Client: The target is 6-phosphogluconolactonase from a Planctomycetota bacterium: MLPYAPGTVAEALVETLDRAAAARGRATLAIPGGRSPGPVLAALAGLIDDFLRPRLHLLWLDERAVPRDHPDRNDAPTLAAWRSGGELPGHVHPMPAEAGDLEDAASRYAETLATASAGHGLDACLVGIGEDGHLASLFPHHAGLTELGAVFVVTDSPKPPARRLTMSLPTLHRCGFHVVLALGAAKGAVARRALTGPDAGLPVSLLPRERCIWYLDDAALAGAR

The starting design is an 81-residue minibinder: MTPRQKRIAEKLTREAEKLLSETLEAIKKVKSKKKIKELHNVKNLVEMLLHWLKYDLDTKDLKDIKSFLEVGQKEFKEILS

Here is the predicted structure of the unmutated complex.
């Protein structure tokens, strides 16, 4: 567990993404929604250079199945946060969660991921977590945890809105590097529990621990003790 | 882990390794691009389970892994049917 600072987190992401771009001519990053990733995204945008920017593919971990202009979308607010710090990546892939046929939308985004990564899978994930340890739209003891398609439809999210597109647990597990943000005192207890071992009651604990770096603010560090 | 939990984990590991081997062989032989992508989903699931099986696990974890493995086995059969 490391001290949270947006610049420090952004530097860890840039290092991984730059190595991927240098090795394979492309890098893939998946990001969450919510407010907590904003400062990291802004810092990251300021660090991306002219080598990485045209080779960087930005994807989302999940998306709410609402119209593109709905305030519950993940894409618009996170893109606004990125733009506040610099230019967008050369390739931006919002989830088409506004589509009428969500099963088709999930299949299309799985294809987008496969193409963007040239079949390699994600190079990095920025992960936000709930107090219940959920990430993306992968919830404790939820049937979605056993979905094996790369992207799938959630119809019964315990948090509104009920319908969502999400990357699956195997897709996230395969990712080369995870940055997990645990901000606030309640998230410190989640981090402590997650590091004791895999537990389907705490979905973030199902990520490969040796490929995760946890960043905790002061409140979360105190709560992890 | 107890000796019984270790035996269960070892059995699950052998079953997961068998499914992985069968999946990798199927990827080499199947021509349908759709089926190949579906087989890669099975491969990714089984690799996750094999990684999970390297941890020190309790009975609840082993039950969860068994459930995930059964999903993978069912999907593999459906892809090839």
């Amino acid at each position: 567990m490391l001290p949270y600072a947006p610049g420090t987190v952004a530097e860890a992401l840039v290092e991984t993404l730059d190595r991927a771009a240098a090795a394979r001519g492309r890098a893939t990053l998946a990001i969450p929604g919510g407010r907590s990733p904003g400062p990291v995204l802004a810092a990251l945008a300021g660090l991306i250079d002219d080598f990485l920017r045209p080779r960087l593919h930005l994807l989302w971990l999940d998306e709410r199945a609402v119209p593109r202009d709905h305030p519950d979308r993940n894409d618009a607010p996170t893109l606004a946060a990125w733009r506040s710090g610099g230019e967008l990546p050369g390739h931006v892939h919002p989830m088409p969660a506004e589509a009428g046929d969500l099963e088709d939308a999930a299949s299309r985004y799985a294809e987008t991921l496969a193409t963007a990564s040239a079949g390699h899978g994600l190079d990095a994930c920025l992960v936000g977590i709930g107090e219940d340890g959920h990430l993306a739209s992968l919830f404790p003891h939820h049937a979605g945890l056993t979905e094996l398609g790369a992207v799938f439809v959630v119809t019964d999210s315990p948090k509104p809105p009920a319908r969502r597109l999400t990357m699956s647990l195997p897709t996230l597990h395969r990712c080369g590097f995870h940055v997990v943000l645990a901000l606030g005192a309640a998230k410190g207890a989640v981090a402590r529990r997650a590091l004791t071992g895999p537990d389907a009651g705490l979905p973030v604990s199902l990520l490969p621990r040796e490929r995760c770096i946890w960043y905790l603010d002061d409140a979360a560090l105190a709560g992890a003790r | 882990m107890t000796p019984r939990q270790k035996r269960i984990a070892e059995k699950l590991t052998r079953e997961a390794e068998k499914l992985l081997s069968e999946t990798l062989e199927a990827i080499k032989k199947v021509k349908s691009k759709k089926k190949i992508k579906e087989l890669h989903n099975v491969k990714n699931l089984v690799e996750m389970l094999l990684h999970w099986l390297k941890y020190d696990l309790d009975t609840k974890d082993l039950k969860d892994i068994k459930s995930f493995l059964e999903v993978g086995q069912k999907e593999f059969k459906e892809i090839l049917s």

How does it sit?

Consultant: The structures and effects here are computed predictions, so real binding may differ. On the binder's second helix, N41, L45, M48, H51 and W52 cover target residues including L148, P170, H173 and L206. Loop residue Y55 meets the target's P198 and R209, while F68 and E75 on the third helix rest against its L145, T146 and L148. Binder K37 and K60 form salt bridges with target E111 and D199. Throughout, residues numbered above 100 are the target's, and the rest are the binder's.

Client: With that design as the parent, what does E75L do to affinity?

Consultant: It lowers predicted affinity sharply. E75 lies against target L148, which might seem a natural partner for leucine, but the mutant cannot be placed reliably on the target, so no contacts explain the drop.

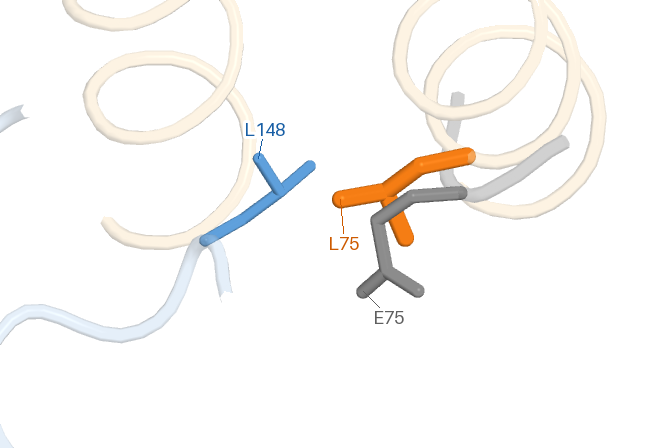
E75L beside target L148, with the old side chain gray, the new one orange and target residues blue. In every panel, a dashed line is a polar contact in that particular model; a bond that most other predictions lack is treated as absent in the text.

Client: Does Y55E make it bind better?

Consultant: No, it is predicted to bind worse. Glutamate still touches P198 and forms a salt bridge with R209, but gives up tyrosine's packing on R209 and hydrogen bond to its backbone. The charge pair apparently cannot replace those, even with D64 now meeting A200.

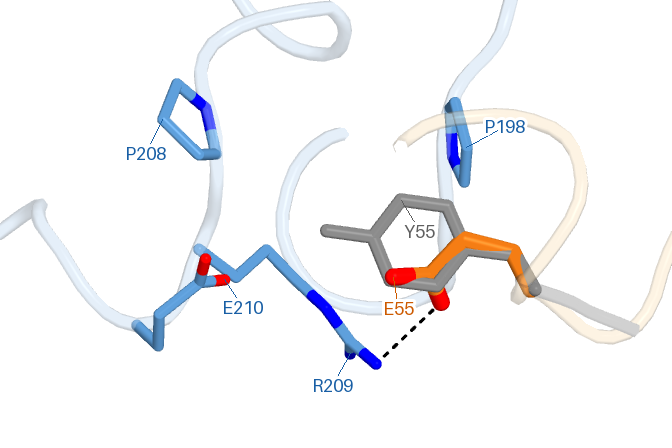
Y55E with target P198, P208, R209 and E210.

Client: Which way does affinity move with D64M?

Consultant: Upward, in the prediction. On the third helix, aspartate only grazes A200, whereas methionine settles against P198, A200 and L206. A flexible, nonpolar side chain probably suits this hydrophobic patch better than a short, charged one. L57 also gains contact with P198, and F68 with L169. This mutant becomes the parent.

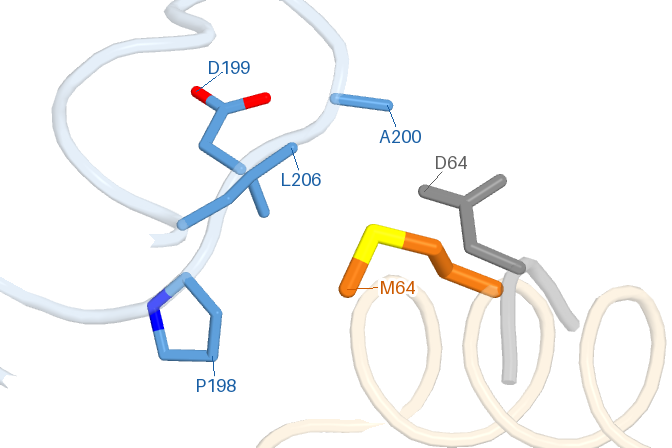
D64M with target P198, D199, A200 and L206.

Client: Does F68L weaken or strengthen the association?

Consultant: It weakens the modelled association. Phenylalanine spans the target's L145, T146 and L169, while leucine retains only T146. The broader ring seems necessary to reach both target leucines.

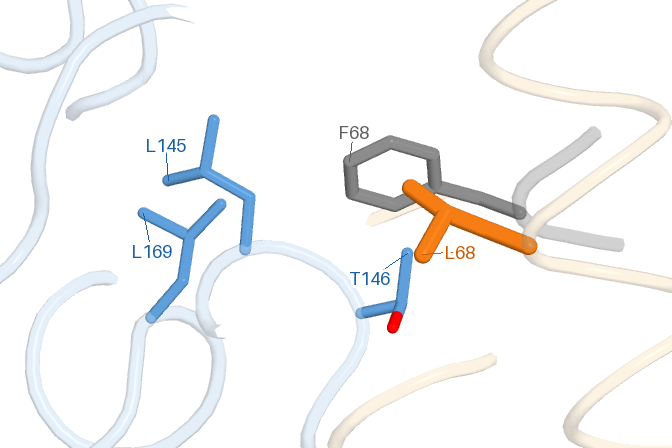
F68L with target L145, T146 and L169.

Client: Would you expect L57W to help the binder engage?

Consultant: No, predicted engagement is about the same. Tryptophan in this loop keeps leucine's contact with P198 and adds G197, but Y55 loses its hydrogen bond to the R209 backbone. Gain and loss may cancel, and the parent keeps leucine.

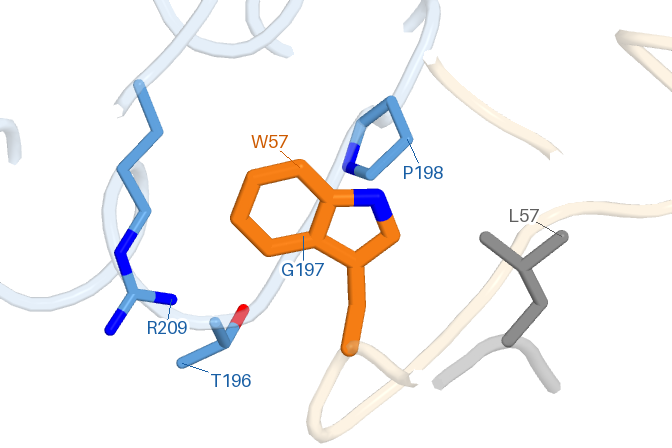
L57W with target T196, G197, P198 and R209, the old binder overlaid on the new pose.

Client: What does D61A do to affinity?

Consultant: It raises predicted affinity greatly. The contacts don't explain why: either residue at this third-helix position only brushes P198, and H51 loses its hydrogen bond to H173 and its packing against E210. Alanine may stabilize the helix, or removing a negative charge near target D199 may help. The parent now carries D61A+D64M.

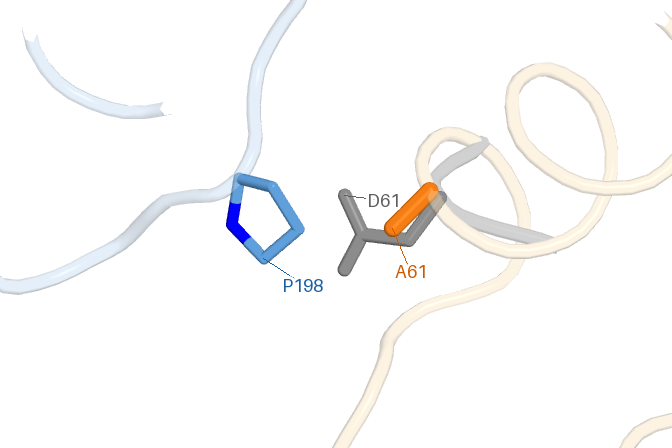
D61A beside target P198.

Client: Does Y55R improve binding?

Consultant: No, computed binding is worse. In this parent, tyrosine lies against P198 and R209 and hydrogen bonds to E210 and the R209 backbone. Arginine keeps only the R209 packing and brings two positive charges together, probably an added cost. H51 regains its bond to H173, without making up the difference.

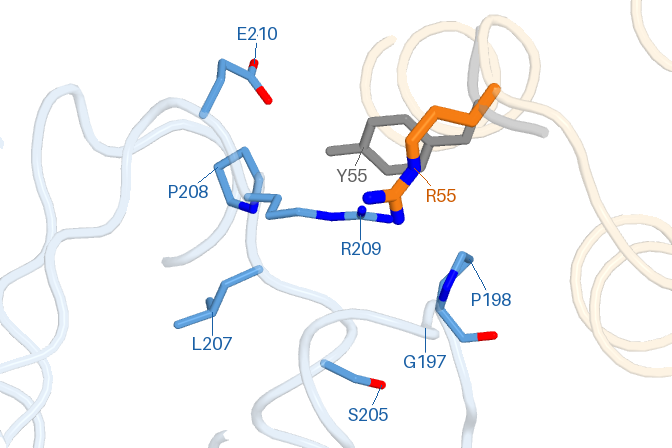
Y55R amid target residues including P198, R209 and E210.

Client: In which direction does W52I move affinity?

Consultant: Downward, as modelled. The parent's tryptophan touches L169, H173, P198 and L206 and hydrogen bonds to the L206 backbone. Isoleucine, smaller and without a side-chain donor, reaches only P198. Although H51 bonds to H173 again, the K60 salt bridge and M64's contact with P198 disappear, suggesting that tryptophan also positions its neighbors.

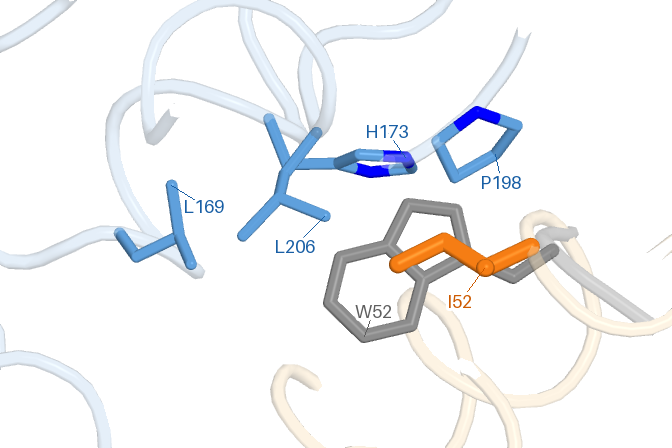
W52I with target L169, H173, P198 and L206.

Client: Is the association weaker or stronger with Y55H?

Consultant: It is predicted to be weaker. Histidine merely skims R209 and E210, losing tyrosine's packing and both hydrogen bonds, while H51 recovers its bond to H173. A smaller aromatic ring seems to lack the reach.

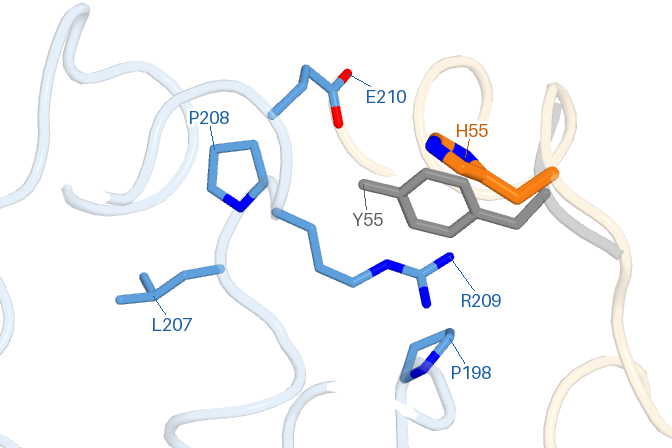
Y55H with target P198 and L207 through E210.

Client: Should Y55Q help the binder engage?

Consultant: No, it is expected to hinder engagement. Glutamine hydrogen bonds to R209 but loses the ring's packing and the bond to E210. H51's renewed contacts with H173 and E210 don't compensate. Taken together, the substitutions suggest that tyrosine suits this spot by combining a broad ring with a polar tip.

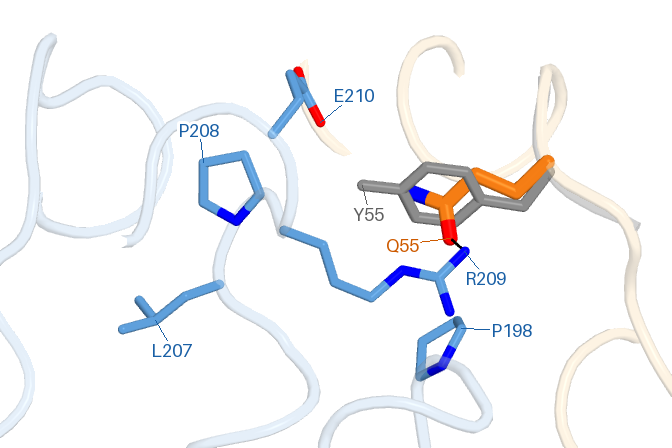
Y55Q with target P198 and L207 through E210.

Client: How does M64V affect affinity?

Consultant: It lowers computed affinity. Short, branched valine hardly reaches P198 and A200 and misses L206, all of which methionine covers. A61 closes onto P198, but Y55 and L57 come off it. Length appears to matter here as well as hydrophobicity.

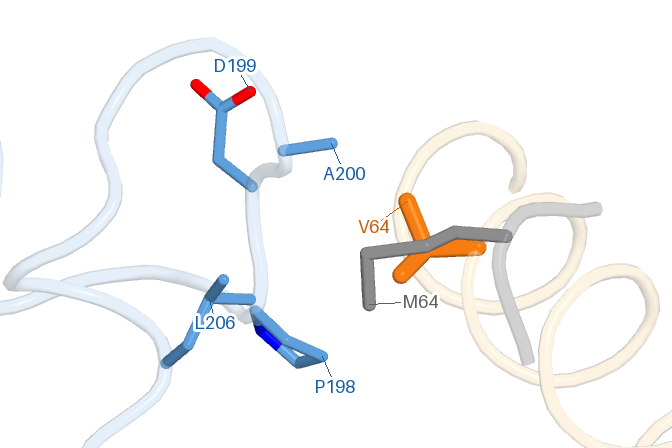
M64V with target P198, D199, A200 and L206.

Client: Does the W52L mutant bind better?

Consultant: No, predicted binding falls. Like isoleucine, leucine keeps only P198 from tryptophan's contacts, with the same losses at K60 and M64 and the same regained H51 bond. Neither aliphatic shape seems able to stand in for the large indole ring and its hydrogen bond.

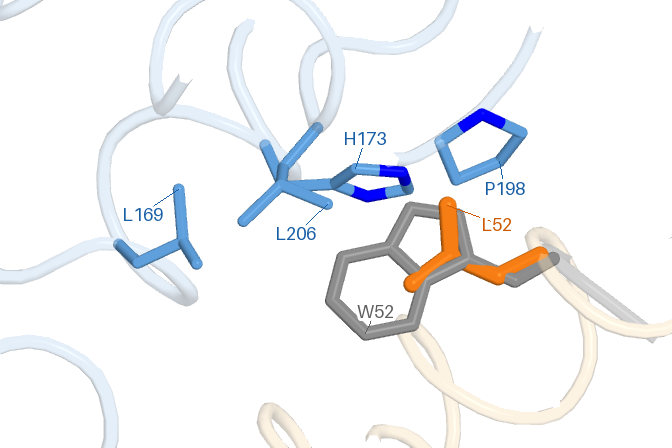
W52L with target L169, H173, P198 and L206.

Client: Where does affinity go with V71I?

Consultant: Predicted affinity stays put. Valine on the third helix lightly touches T146 and L148, and isoleucine's extra carbon makes fuller contact with T146. That is apparently too little to matter, so valine stays.

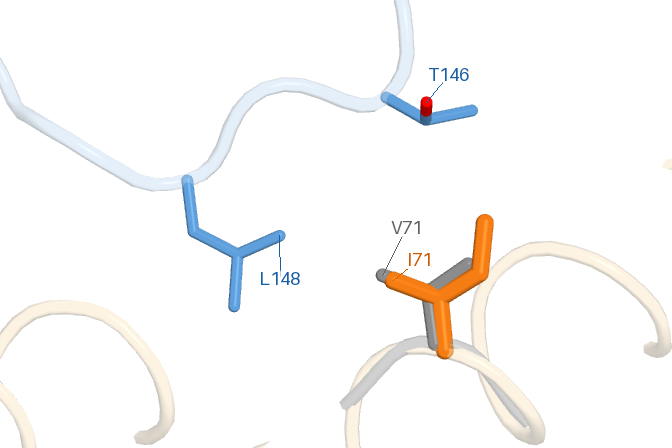
V71I with target T146 and L148.

Client: Does E75L weaken or strengthen the association in the present parent?

Consultant: It weakens it, according to the prediction. This time leucine rests against L148 just as glutamate does, so the contacts leave the loss unexplained. Perhaps the position is partly exposed to water and favors a charged side chain.

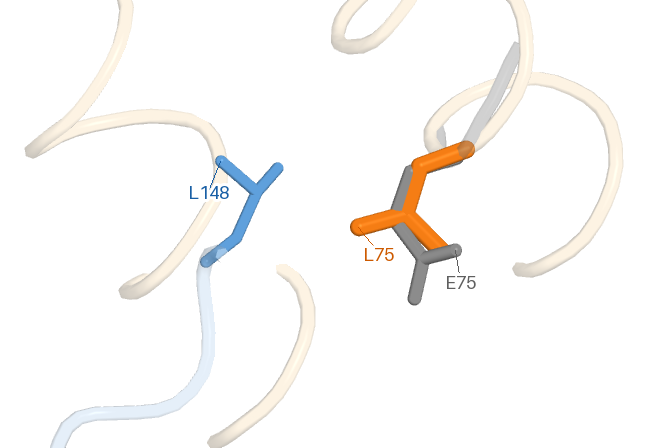
E75L beside target L148.

Client: Would you expect L45Y to help engagement?

Consultant: Yes, it is predicted to help. In the parent, this second-helix leucine touches only L148, whereas tyrosine spans T146, L148 and P170. V42 also meets L148, N44 meets R174 and M64 meets D199, though F68 loses L169. The larger ring probably helps by covering more of this largely nonpolar surface. L45Y joins the parent.

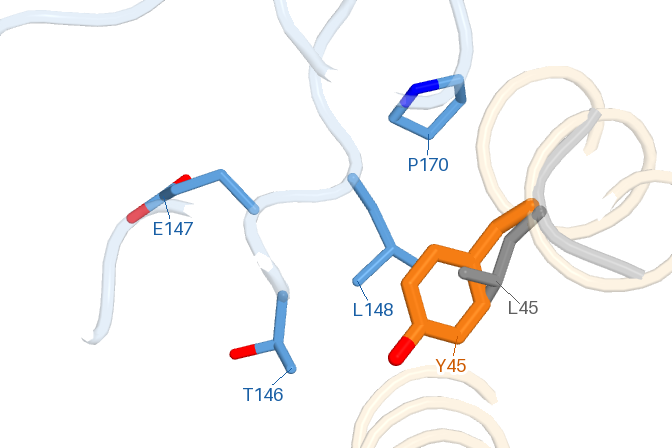
L45Y with target T146, E147, L148 and P170.

Client: What does K60G do to affinity?

Consultant: Nothing meaningful; modelled affinity holds steady. Glycine gives up lysine's salt bridge from the third helix to D199 and makes no lasting contact, which suggests the bridge contributes little overall. The parent keeps lysine.

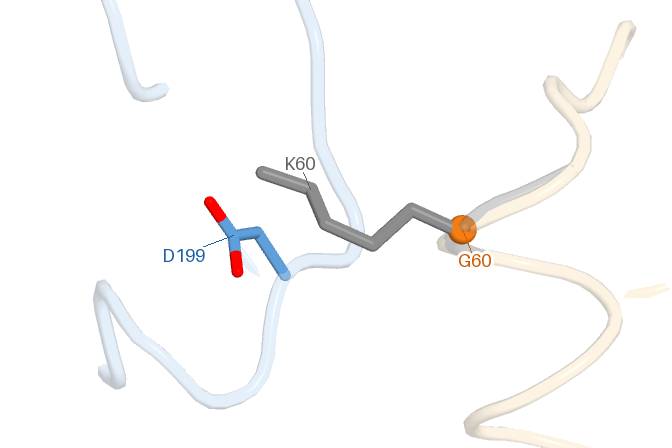
K60G beside target D199.

Client: Does H51N make it bind better?

Consultant: No, expected binding is about the same. Both side chains lie against H173 and hydrogen bond to E210. Asparagine trades histidine's P208 contact for a hydrogen bond to H173, seemingly an even exchange, and histidine stays.

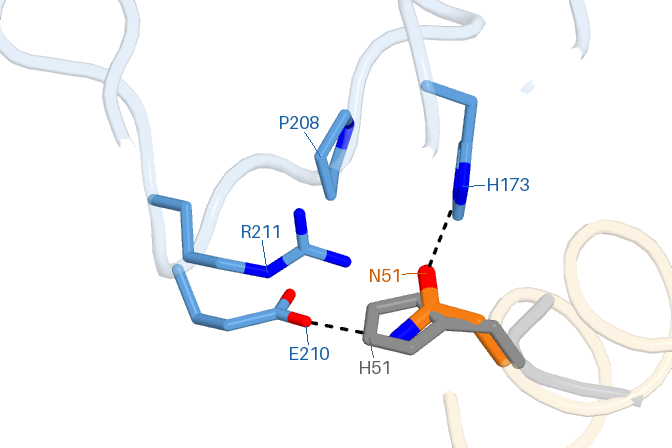
H51N with target H173, P208, E210 and R211.

Client: Which way does I79V move affinity?

Consultant: Neither way, as predicted. Neither residue at this third-helix position keeps a contact with the target, so trimming a carbon probably leaves the interface alone. The parent is unchanged.

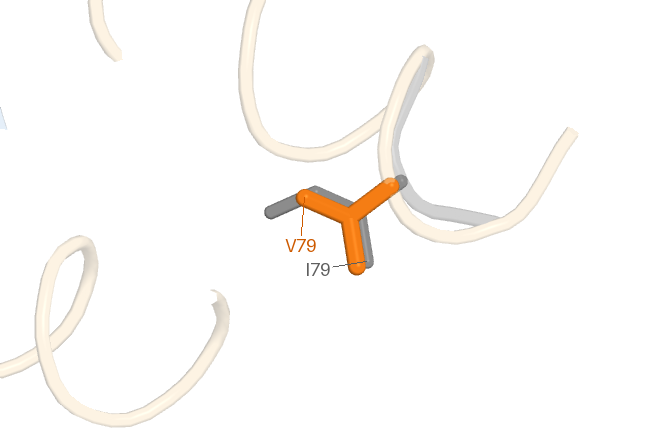
I79V, with no target residue near enough to show.

Client: Which design is best overall?

Consultant: The one carrying L45Y+D61A+D64M, which has a confidently modelled interface and is predicted to bind far better than the start: MTPRQKRIAEKLTREAEKLLSETLEAIKKVKSKKKIKELHNVKNYVEMLLHWLKYDLDTKALKMIKSFLEVGQKEFKEILS

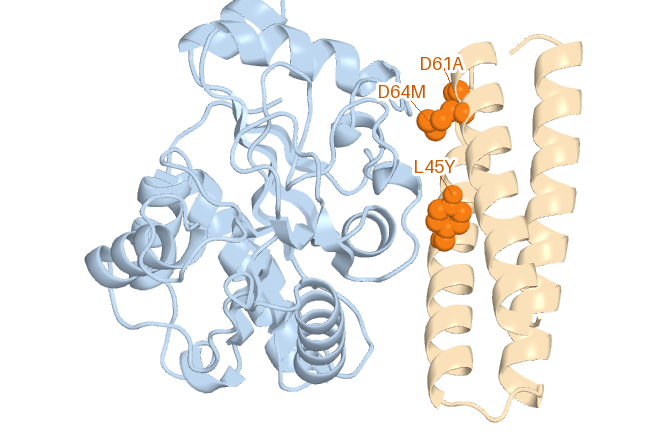
The final complex, with the target pale blue, the binder pale orange and the L45Y+D61A+D64M side chains as orange spheres.

Client: What does this target want from a binder?

Consultant: The predictions favor large side chains spread over its nonpolar surface. Binder W52 and Y55 combine ring packing with hydrogen bonds, around target L206 and R209 respectively. Aromatic Y45 and F68 cover the patch around T146, and long, nonpolar M64 reaches P198, A200 and L206. Alanine is strongly favored over aspartate at 61, though the reason is uncertain.

Positions 51, 57, 60, 71 and 79 tolerate the substitutions tried, without gaining from them. The predictions argue against swapping the rings at 45, 52 or 68 for smaller aliphatic side chains, replacing Y55 with charged or smaller polar residues, putting a short side chain at 64, and exchanging E75 for leucine, even beside the target's hydrophobic L148.